# Questions and answers on a minibinder for the anaerobic ribonucleoside-triphosphate reductase-activating protein

The target is the anaerobic ribonucleoside-triphosphate reductase-activating protein from Bacillota, and the sequence shown may be one domain of it. The binder is a 70-residue minibinder.

Target sequence: MNTIKLSGMVKESVVDGPGFRLVLFTQGCPRHCPGCQNPDLIPVGGGREMTPDEVLQIIKQNISSLTGGITFSGGDPLMQADALAEILKLIRLEYPQLNIWVYTGYVFEEVKHWPVLQYIDVLVDGPFEESRRDISLAFRGSSNQRLIDVQASLVGEIRCLAIK

Starting binder sequence: QDFYEILEEFFKKTDPDDYRELNKQAVKLFYEMYKDNGFDDLNDEEKKEFREDFGDAATILIEERLKKNQ

A model of the two together, with the target as the first chain:
Amino acid sequence: MNTIKLSGMVKESVVDGPGFRLVLFTQGCPRHCPGCQNPDLIPVGGGREMTPDEVLQIIKQNISSLTGGITFSGGDPLMQADALAEILKLIRLEYPQLNIWVYTGYVFEEVKHWPVLQYIDVLVDGPFEESRRDISLAFRGSSNQRLIDVQASLVGEIRCLAIK
Amino acid sequence: QDFYEILEEFFKKTDPDDYRELNKQAVKLFYEMYKDNGFDDLNDEEKKEFREDFGDAATILIEERLKKNQ
């Protein structure tokens, strides 16, 4: 059984993916991107340690009829990929109607063979690059970042969502 | 109805310029204007599109406001 360090939650977000989403923030990031939106989430020593079942209970308590999906952000959720995979598997079983978005500073090519990817609908990949900041981009901070359609990209060439 | 115009007018009353507070205000507006006014009568695909269109407008306006105050 793997545990995960979480540092926060936003019950209803319109800014961390499409529609209204429940957002969970993981603690820890291997990068120090200039201009990071969540600098307090970089240290690996913070956050609250939780089991996958405890995370699922928090999700159950905070989902509403408005919730269209779940986003994992933070530091970098893929630093804790084994625990995240267990959590996403539970979410898929309990809430198959909710899509799953994950923000990461890794790129898809680096992580495409990791088991956790099988449970992710959209990976927002790539580190934030302050020199490429572009506020016109949906759900991204800089132009190097992509909205990867994970399931399509795992079985073919890399495909991004048609969102500008 | 133009979500962009409605949200822009609503945000004029919001202070401070805080990313998370602006998000809360957008959600509040959605509840006040749309949740009880036929939203629950939409099918699942219509609800998804409505939520996404509303969220896109909110995201654009929040980012524009944060840029303006930098």

The site is built mostly from target loops. One runs from Glu12 to Phe20, with acidic residues (Glu12, Asp16) beside greasy ones (Val14, Val15, Phe20). A second spans Ser65 to Gly68, and a third spans Arg133 to Phe139. Val10, Phe25 and Lys164 complete the surface.

The binder meets it with helices 2 and 3. In the starting model, binder Arg20 forms a salt bridge with target Asp16, Asn23 hydrogen-bonds to the backbone of Glu12 and Val14, and Phe30 lies against Phe20 and Leu66.

Every structure and every outcome here is computed, not measured, and only experiments could confirm the binding. Each candidate is compared with the reference, meaning the best design so far.

## V27I/E63R

Q: Binder Val27, in helix 2, becomes isoleucine, and Glu63, in helix 3, becomes arginine. How does this candidate compare with the starting design?

A: It comes out ahead in the prediction, so both mutations carry forward into the reference. Val27 touches target Glu12 only; Ile27 also reaches Phe20. Glu63 has little more than a glancing contact with Ile135, whereas Arg63 rests against Ser136. The larger side chains probably cover more of the target, but the pair is tested together and neither mutation can claim the gain.

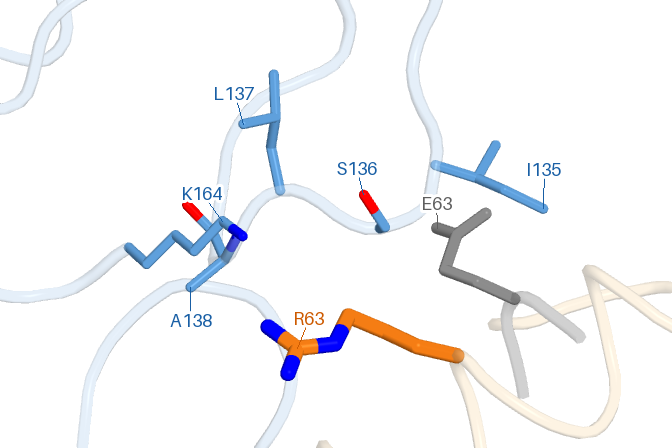
Binder mutation E63R, with the old side chain in gray, the new one in orange and target residues including Ile135 and Ser136 in blue. Only one of the repeated predictions is pictured each time, with dashes for its possible hydrogen bonds; a bond that most other predictions lack is treated as absent in the text.

## Y31V/R63P

Q: Binder Tyr31, in helix 2, becomes valine, and the new Arg63 becomes proline. What does the model make of it?

A: This candidate is predicted to bind far worse, and the reference stands. Tyr31 hydrogen-bonds to target Glu12 and also covers Leu66; valine has no polar group to replace that bond. Arg63 sits against Ser136, and proline tends to disrupt a helix. Neither new side chain is placed reliably, so the model cannot say which loss matters more.

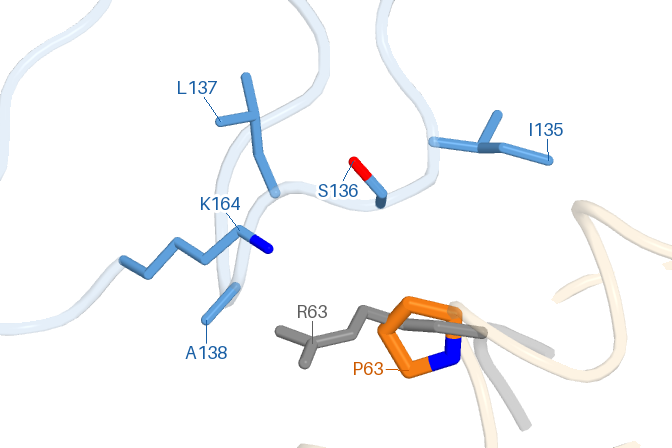
Binder mutation R63P, shown near target residues Ser136, Ala138 and Lys164.

## Y31R/D40E

Q: Binder Tyr31 becomes arginine this time, and Asp40, in a loop, becomes glutamate. Is the candidate more or less likely to bind?

A: Less likely, by the model, and neither mutation is kept. Tyr31 gives up its hydrogen bond to target Glu12 and its contact with Leu66. Arginine might be expected to suit an acidic neighbor, yet its position is too uncertain to show any such pairing. Asp40 has no lasting contact with the target, so the contacts offer no role for D40E.

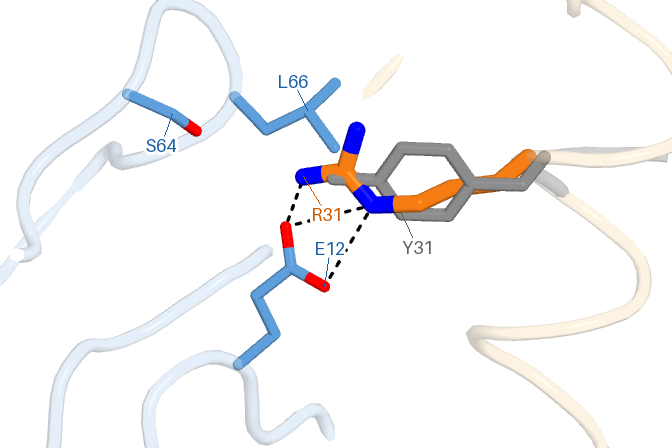
Binder mutation Y31R, shown near target residues Glu12 and Leu66.

## F30Y/L66Q

Q: Binder Phe30, in helix 2, becomes tyrosine, and Leu66, near the end of helix 3, becomes glutamine. Does the added polarity help?

A: The candidate falls far behind in the prediction, leaving the reference unchanged. Phe30 lies against target Phe20 and Leu66, while binder Leu66 only grazes Ile135. Both mutations bring polar groups to greasy surroundings, a plausible cost. The new side chains have no dependable placement, and the two effects cannot be separated.

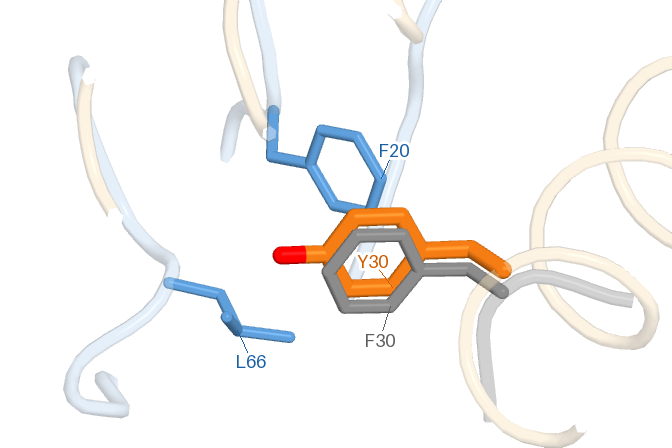
Binder mutation F30Y, shown beside target residues Phe20 and Leu66.

## K35D/R51A

Q: Binder Lys35, in helix 2, becomes aspartate, and Arg51, in helix 3, becomes alanine. What happens when both long side chains are shortened?

A: Very little: the candidate comes out level with the reference in the prediction and is not adopted. Lys35 loses its contact with target Leu66. Ala51 still touches Phe20 and Leu66 but lacks the hydrogen bond that Arg51 makes to the backbone of Leu66. New contacts elsewhere, including binder Thr59 with Phe139 and Ile62 with Val15, may offset these losses.

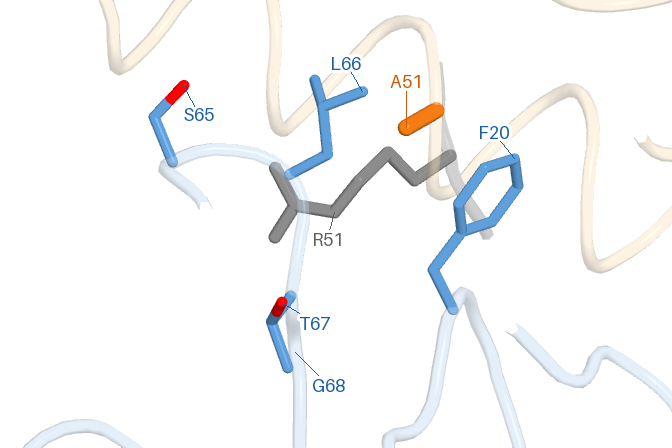
Binder mutation R51A, shown near target residues Phe20, Leu66 and Gly68.

## K35N/A58V

Q: Binder Lys35 becomes asparagine, and Ala58, in helix 3, becomes valine. Does the bulkier residue in helix 3 pay off?

A: Not here, since the candidate is predicted to bind worse and the reference stays put. Val58 makes firmer contact with target Val14 than Ala58 does, but nearby Thr59 loses its hydrogen bond to that residue's backbone. Asn35 no longer reaches Leu66. A new salt bridge between binder Asp17 and target Arg133 does not rescue the result, and the blame cannot be divided.

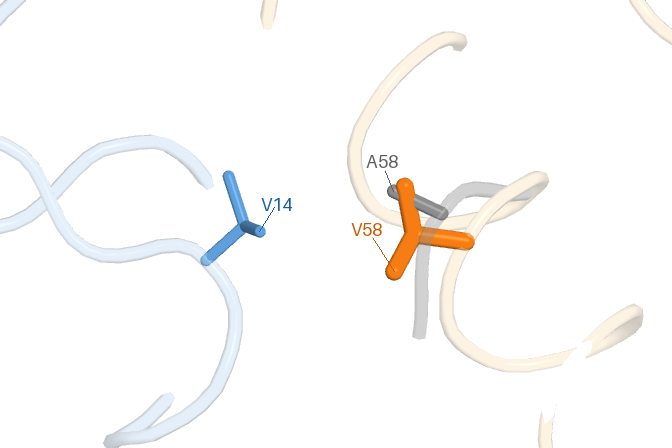
Binder mutation A58V, shown beside target residue Val14.

## F30R/R63I

Q: Binder Phe30 becomes arginine while Arg63 becomes isoleucine. How does this exchange of character fare?

A: It is far less likely to bind, by the model, so both positions keep their reference residues. Phe30 covers target Phe20 and Leu66, and a charged side chain is a poor match for that greasy pair. Arg63 loses its contact with Ser136. Neither replacement is confidently positioned, and the joint test leaves their shares unknown.

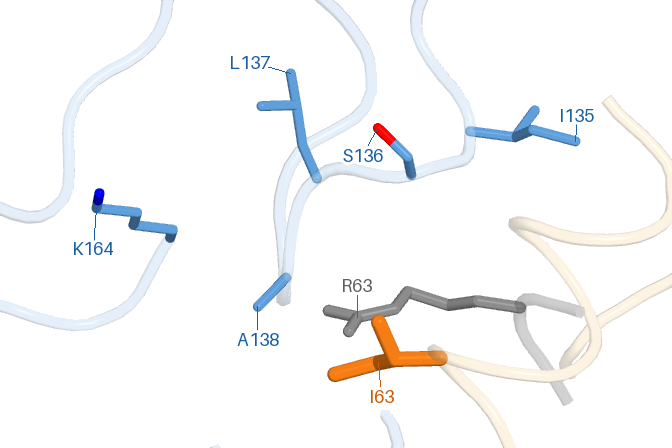
Binder mutation R63I, shown near target residues Ile135, Ser136 and Lys164.

## T59Y

Q: Binder Thr59, in helix 3, becomes tyrosine, with nothing else altered. What does one large aromatic residue do here?

A: The candidate comes out ahead in the prediction and becomes the new reference. Thr59 hydrogen-bonds to the backbone of target Val14. Tyr59 gives that up, but covers Val15, Ala138 and Phe139 and hydrogen-bonds to the backbone of Phe139. Its broad aromatic side chain plausibly explains the gain, which belongs to this mutation alone.

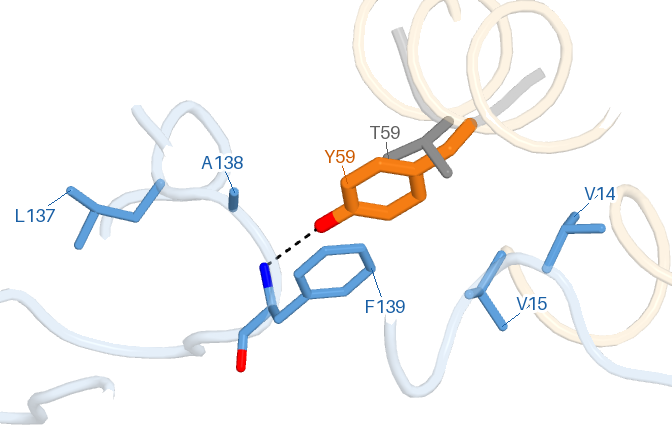
Binder mutation T59Y, shown among target residues Val15, Ala138 and Phe139.

## I27L/R63H

Q: Binder Ile27 becomes leucine, and Arg63 becomes histidine. Are these milder substitutions tolerated?

A: The prediction puts this candidate behind, and the reference holds. Leu27 keeps the same partners as Ile27, target Glu12 and Phe20, so its contacts reveal no loss. Arg63 now hydrogen-bonds to the backbone of Ser136 and touches Ala138; His63 touches Ile135 instead. The shorter side chain may matter, though the leucine could also contribute.

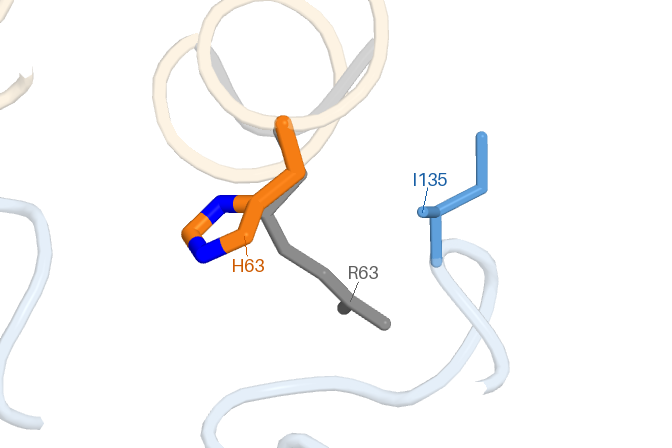
Binder mutation R63H, with the old binder laid onto the new pose beside target residue Ile135.

## G55A/I60K

Q: Binder Gly55 becomes alanine and Ile60 becomes lysine, both in helix 3. What do these changes bring?

A: This candidate is predicted to bind better, and both mutations join the reference. Gly55 skims target Val14 and Phe20; Ala55 makes fuller contact with them and with Gly19. Residue 60 has no steady target contact before or after. The added methyl group is a likely contributor, but the contacts leave any effect of I60K unexplained.

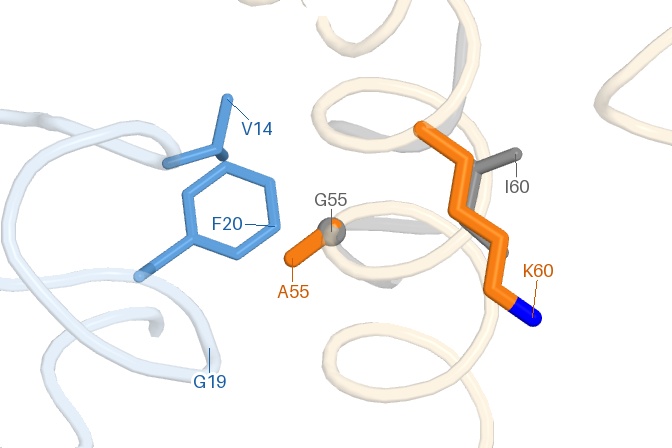
Binder mutations G55A and I60K, shown with target residues Val14, Gly19 and Phe20.

## Y19F/K47V

Q: Binder Tyr19, in helix 2, becomes phenylalanine, and Lys47, in helix 3, becomes valine. Does trimming polarity help?

A: By the model, this candidate is less likely to bind, so neither mutation is carried on. Phe19 still covers target Val15, and Val47 merely brushes Leu66. Elsewhere, binder Lys35 and Phe39 lose contact with Leu66, and Gln70 loses a hydrogen bond to Arg133. Why these distant contacts fade is not clear from the model.

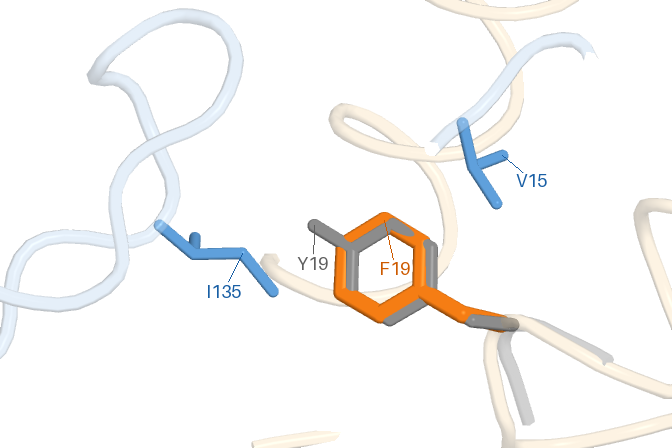
Binder mutation Y19F, shown near target residues Val15 and Ile135.

## Y19F/R63K

Q: Tyr19 again becomes phenylalanine, now alongside Arg63 to lysine. Is keeping the positive charge at 63 enough?

A: Apparently not in this pairing, which comes out behind in the prediction; the reference is unchanged. Phe19 keeps its contact with target Val15. Arg63 hydrogen-bonds to the backbone of both Ser136 and Lys164, while Lys63 retains only the bond to Ser136. Lysine has fewer hydrogen-bonding groups, a possible reason, but Y19F is present too.

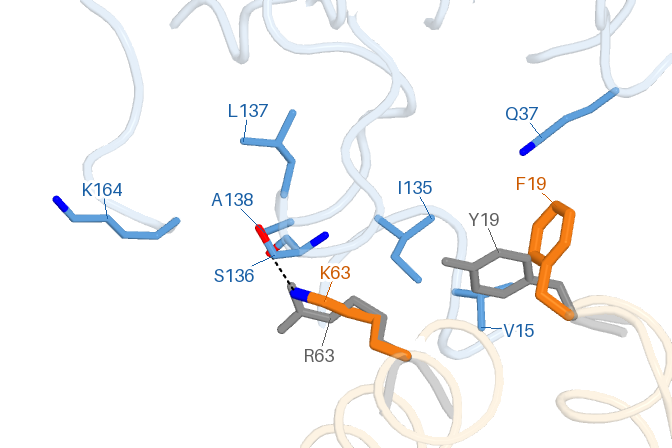
Binder mutations R63K and Y19F, shown near target residues Val15, Ser136 and Lys164.

## K47V/R51A

Q: Lys47 becomes valine once more, this time with Arg51 to alanine. Can helix 3 do without both positive charges?

A: The candidate is predicted to bind worse, and both original residues stay. Ala51 still touches target Phe20 but loses Leu66, both the packing and the backbone hydrogen bond. Val47 barely meets Leu66, and binder Lys35 and Phe39 also let go of it. Weaker coverage of Leu66 fits the result, without isolating either mutation.

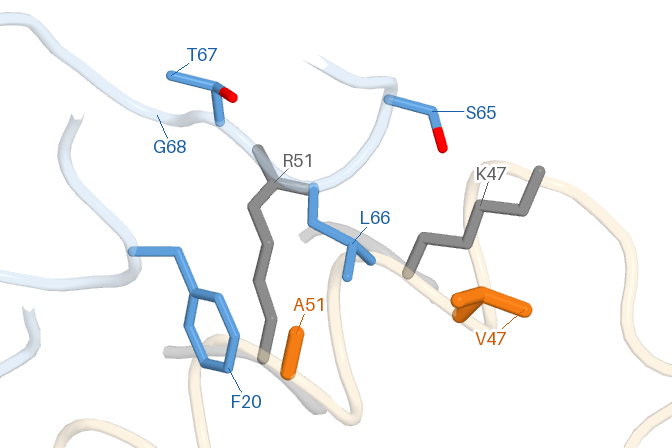
Binder mutations R51A and K47V, shown near target residues Phe20, Leu66 and Gly68.

## F30M/L66D

Q: Binder Phe30 becomes methionine, and Leu66 becomes aspartate. Can a flexible greasy side chain stand in for the ring?

A: Together, these mutations leave the candidate behind in the prediction, and the reference remains. Met30 still touches target Phe20 and Leu66, but it is not aromatic. Asp66 loses the slight contact with Ile135. Binder Arg51 shifts its backbone hydrogen bond from Leu66 to Ser65, and Arg63 loses its bond to the backbone of Lys164. No single cause stands out.

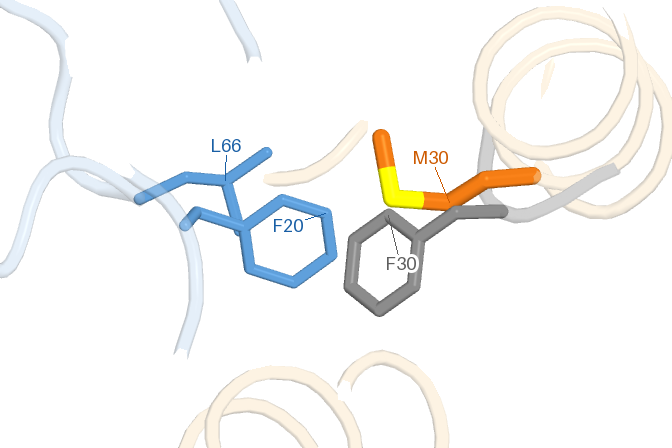
Binder mutation F30M, shown beside target residues Phe20 and Leu66.

## I27L/K35Q

Q: Ile27 becomes leucine again, here with Lys35 to glutamine. What does the model predict?

A: A far worse binder, so the reference is kept. Leu27 again holds target Glu12 and Phe20. Gln35 loses Leu66, perhaps because it is shorter than lysine, and Gln70 drops its hydrogen bond to Arg133. These modest changes do not fully account for so large a fall.

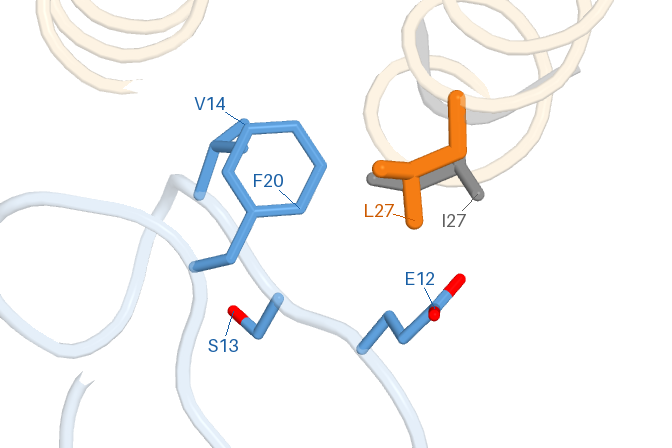
Binder mutation I27L, shown near target residues Glu12, Val14 and Phe20.

## Y31D/R63A

Q: Binder Tyr31 becomes aspartate, and Arg63 becomes alanine. How does the interface respond?

A: The candidate is less likely to bind, by the model, and is set aside. Asp31 places a negative charge near target Glu12, where repulsion is likely, and the tyrosine's hydrogen bond is gone. Ala63 cannot replace arginine's bonds to the backbone of Ser136 and Lys164. Either change could contribute.

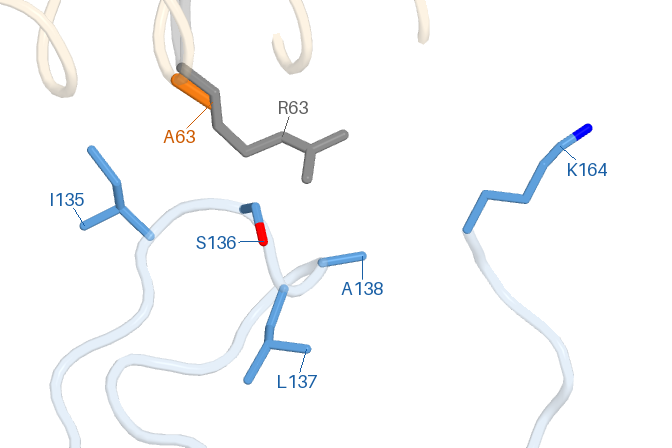
Binder mutation R63A, shown near target residues Ser136, Ala138 and Lys164.

## D53E

Q: Binder Asp53, in helix 3, becomes glutamate, the only mutation. Does lengthening this acidic side chain matter?

A: Hardly: the candidate and the reference are predicted to bind about equally well, and Asp53 stays. Neither residue has a steady contact with the target, and the charge is the same, which fits the lack of change.

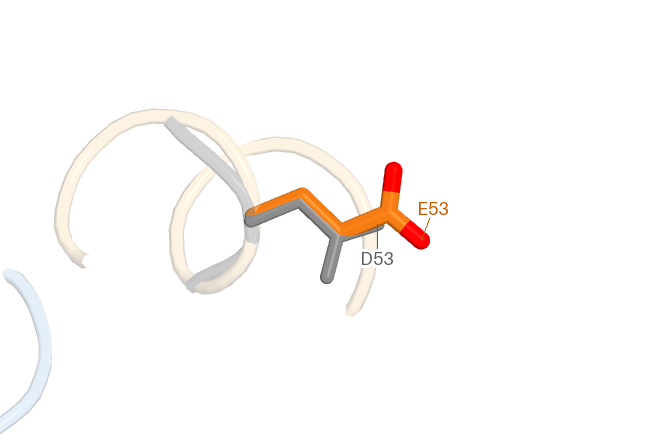
Binder mutation D53E, with no target residue close enough to be drawn.

## The final design

The best design overall is the reference after G55A/I60K. It carries V27I, E63R, T59Y, G55A and I60K, and comes out far ahead of the starting design in the prediction.

Final binder sequence: QDFYEILEEFFKKTDPDDYRELNKQAIKLFYEMYKDNGFDDLNDEEKKEFREDFADAAYKLIRERLKKNQ

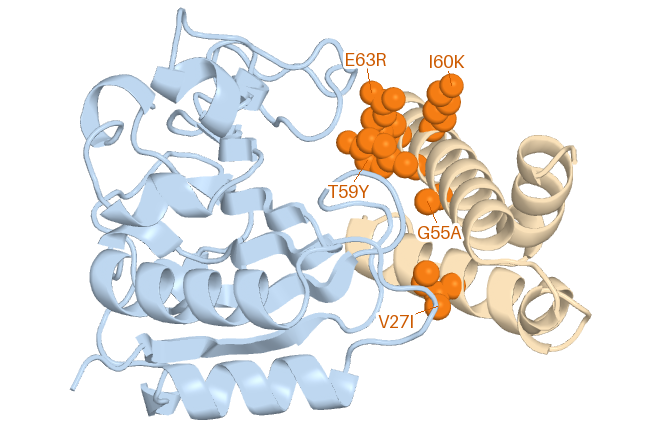
The whole final complex, with the target in pale blue, the binder in pale orange and the side chains that differ from the start as orange spheres.

## What this target wants from a binder

Q: Which positions carry the modelled interface, and what does each need?

A: The predictions favor an aromatic, greasy side chain at binder position 30, against target Phe20 and Leu66; tyrosine, arginine and methionine all fall behind there, always with a second mutation. At 31, they favor tyrosine, which joins a hydrogen bond to Glu12 with contact to Leu66. Valine, arginine and aspartate do worse, again in pairs.

Position 59 gives the clearest lesson: tyrosine, tested alone, improves on threonine by covering Val15, Ala138 and Phe139. Alanine at 55 and isoleucine at 27 belong to winning pairs, so their own shares are uncertain. Arginine at 63 is favored over every replacement tried, though never in isolation, and its reach to the backbone of Ser136 and Lys164 is a plausible reason.

Q: What is best avoided?

A: The predictions advise against polar or charged replacements at 30, added negative charge near Glu12, and proline within helix 3. Keeping Tyr19 and Lys47 looks prudent, since the pairs that change them fall behind. Positions 35 and 51 are less settled: changing both together costs little, while other pairings do worse. Asp53 appears free to become glutamate, but offers no predicted gain.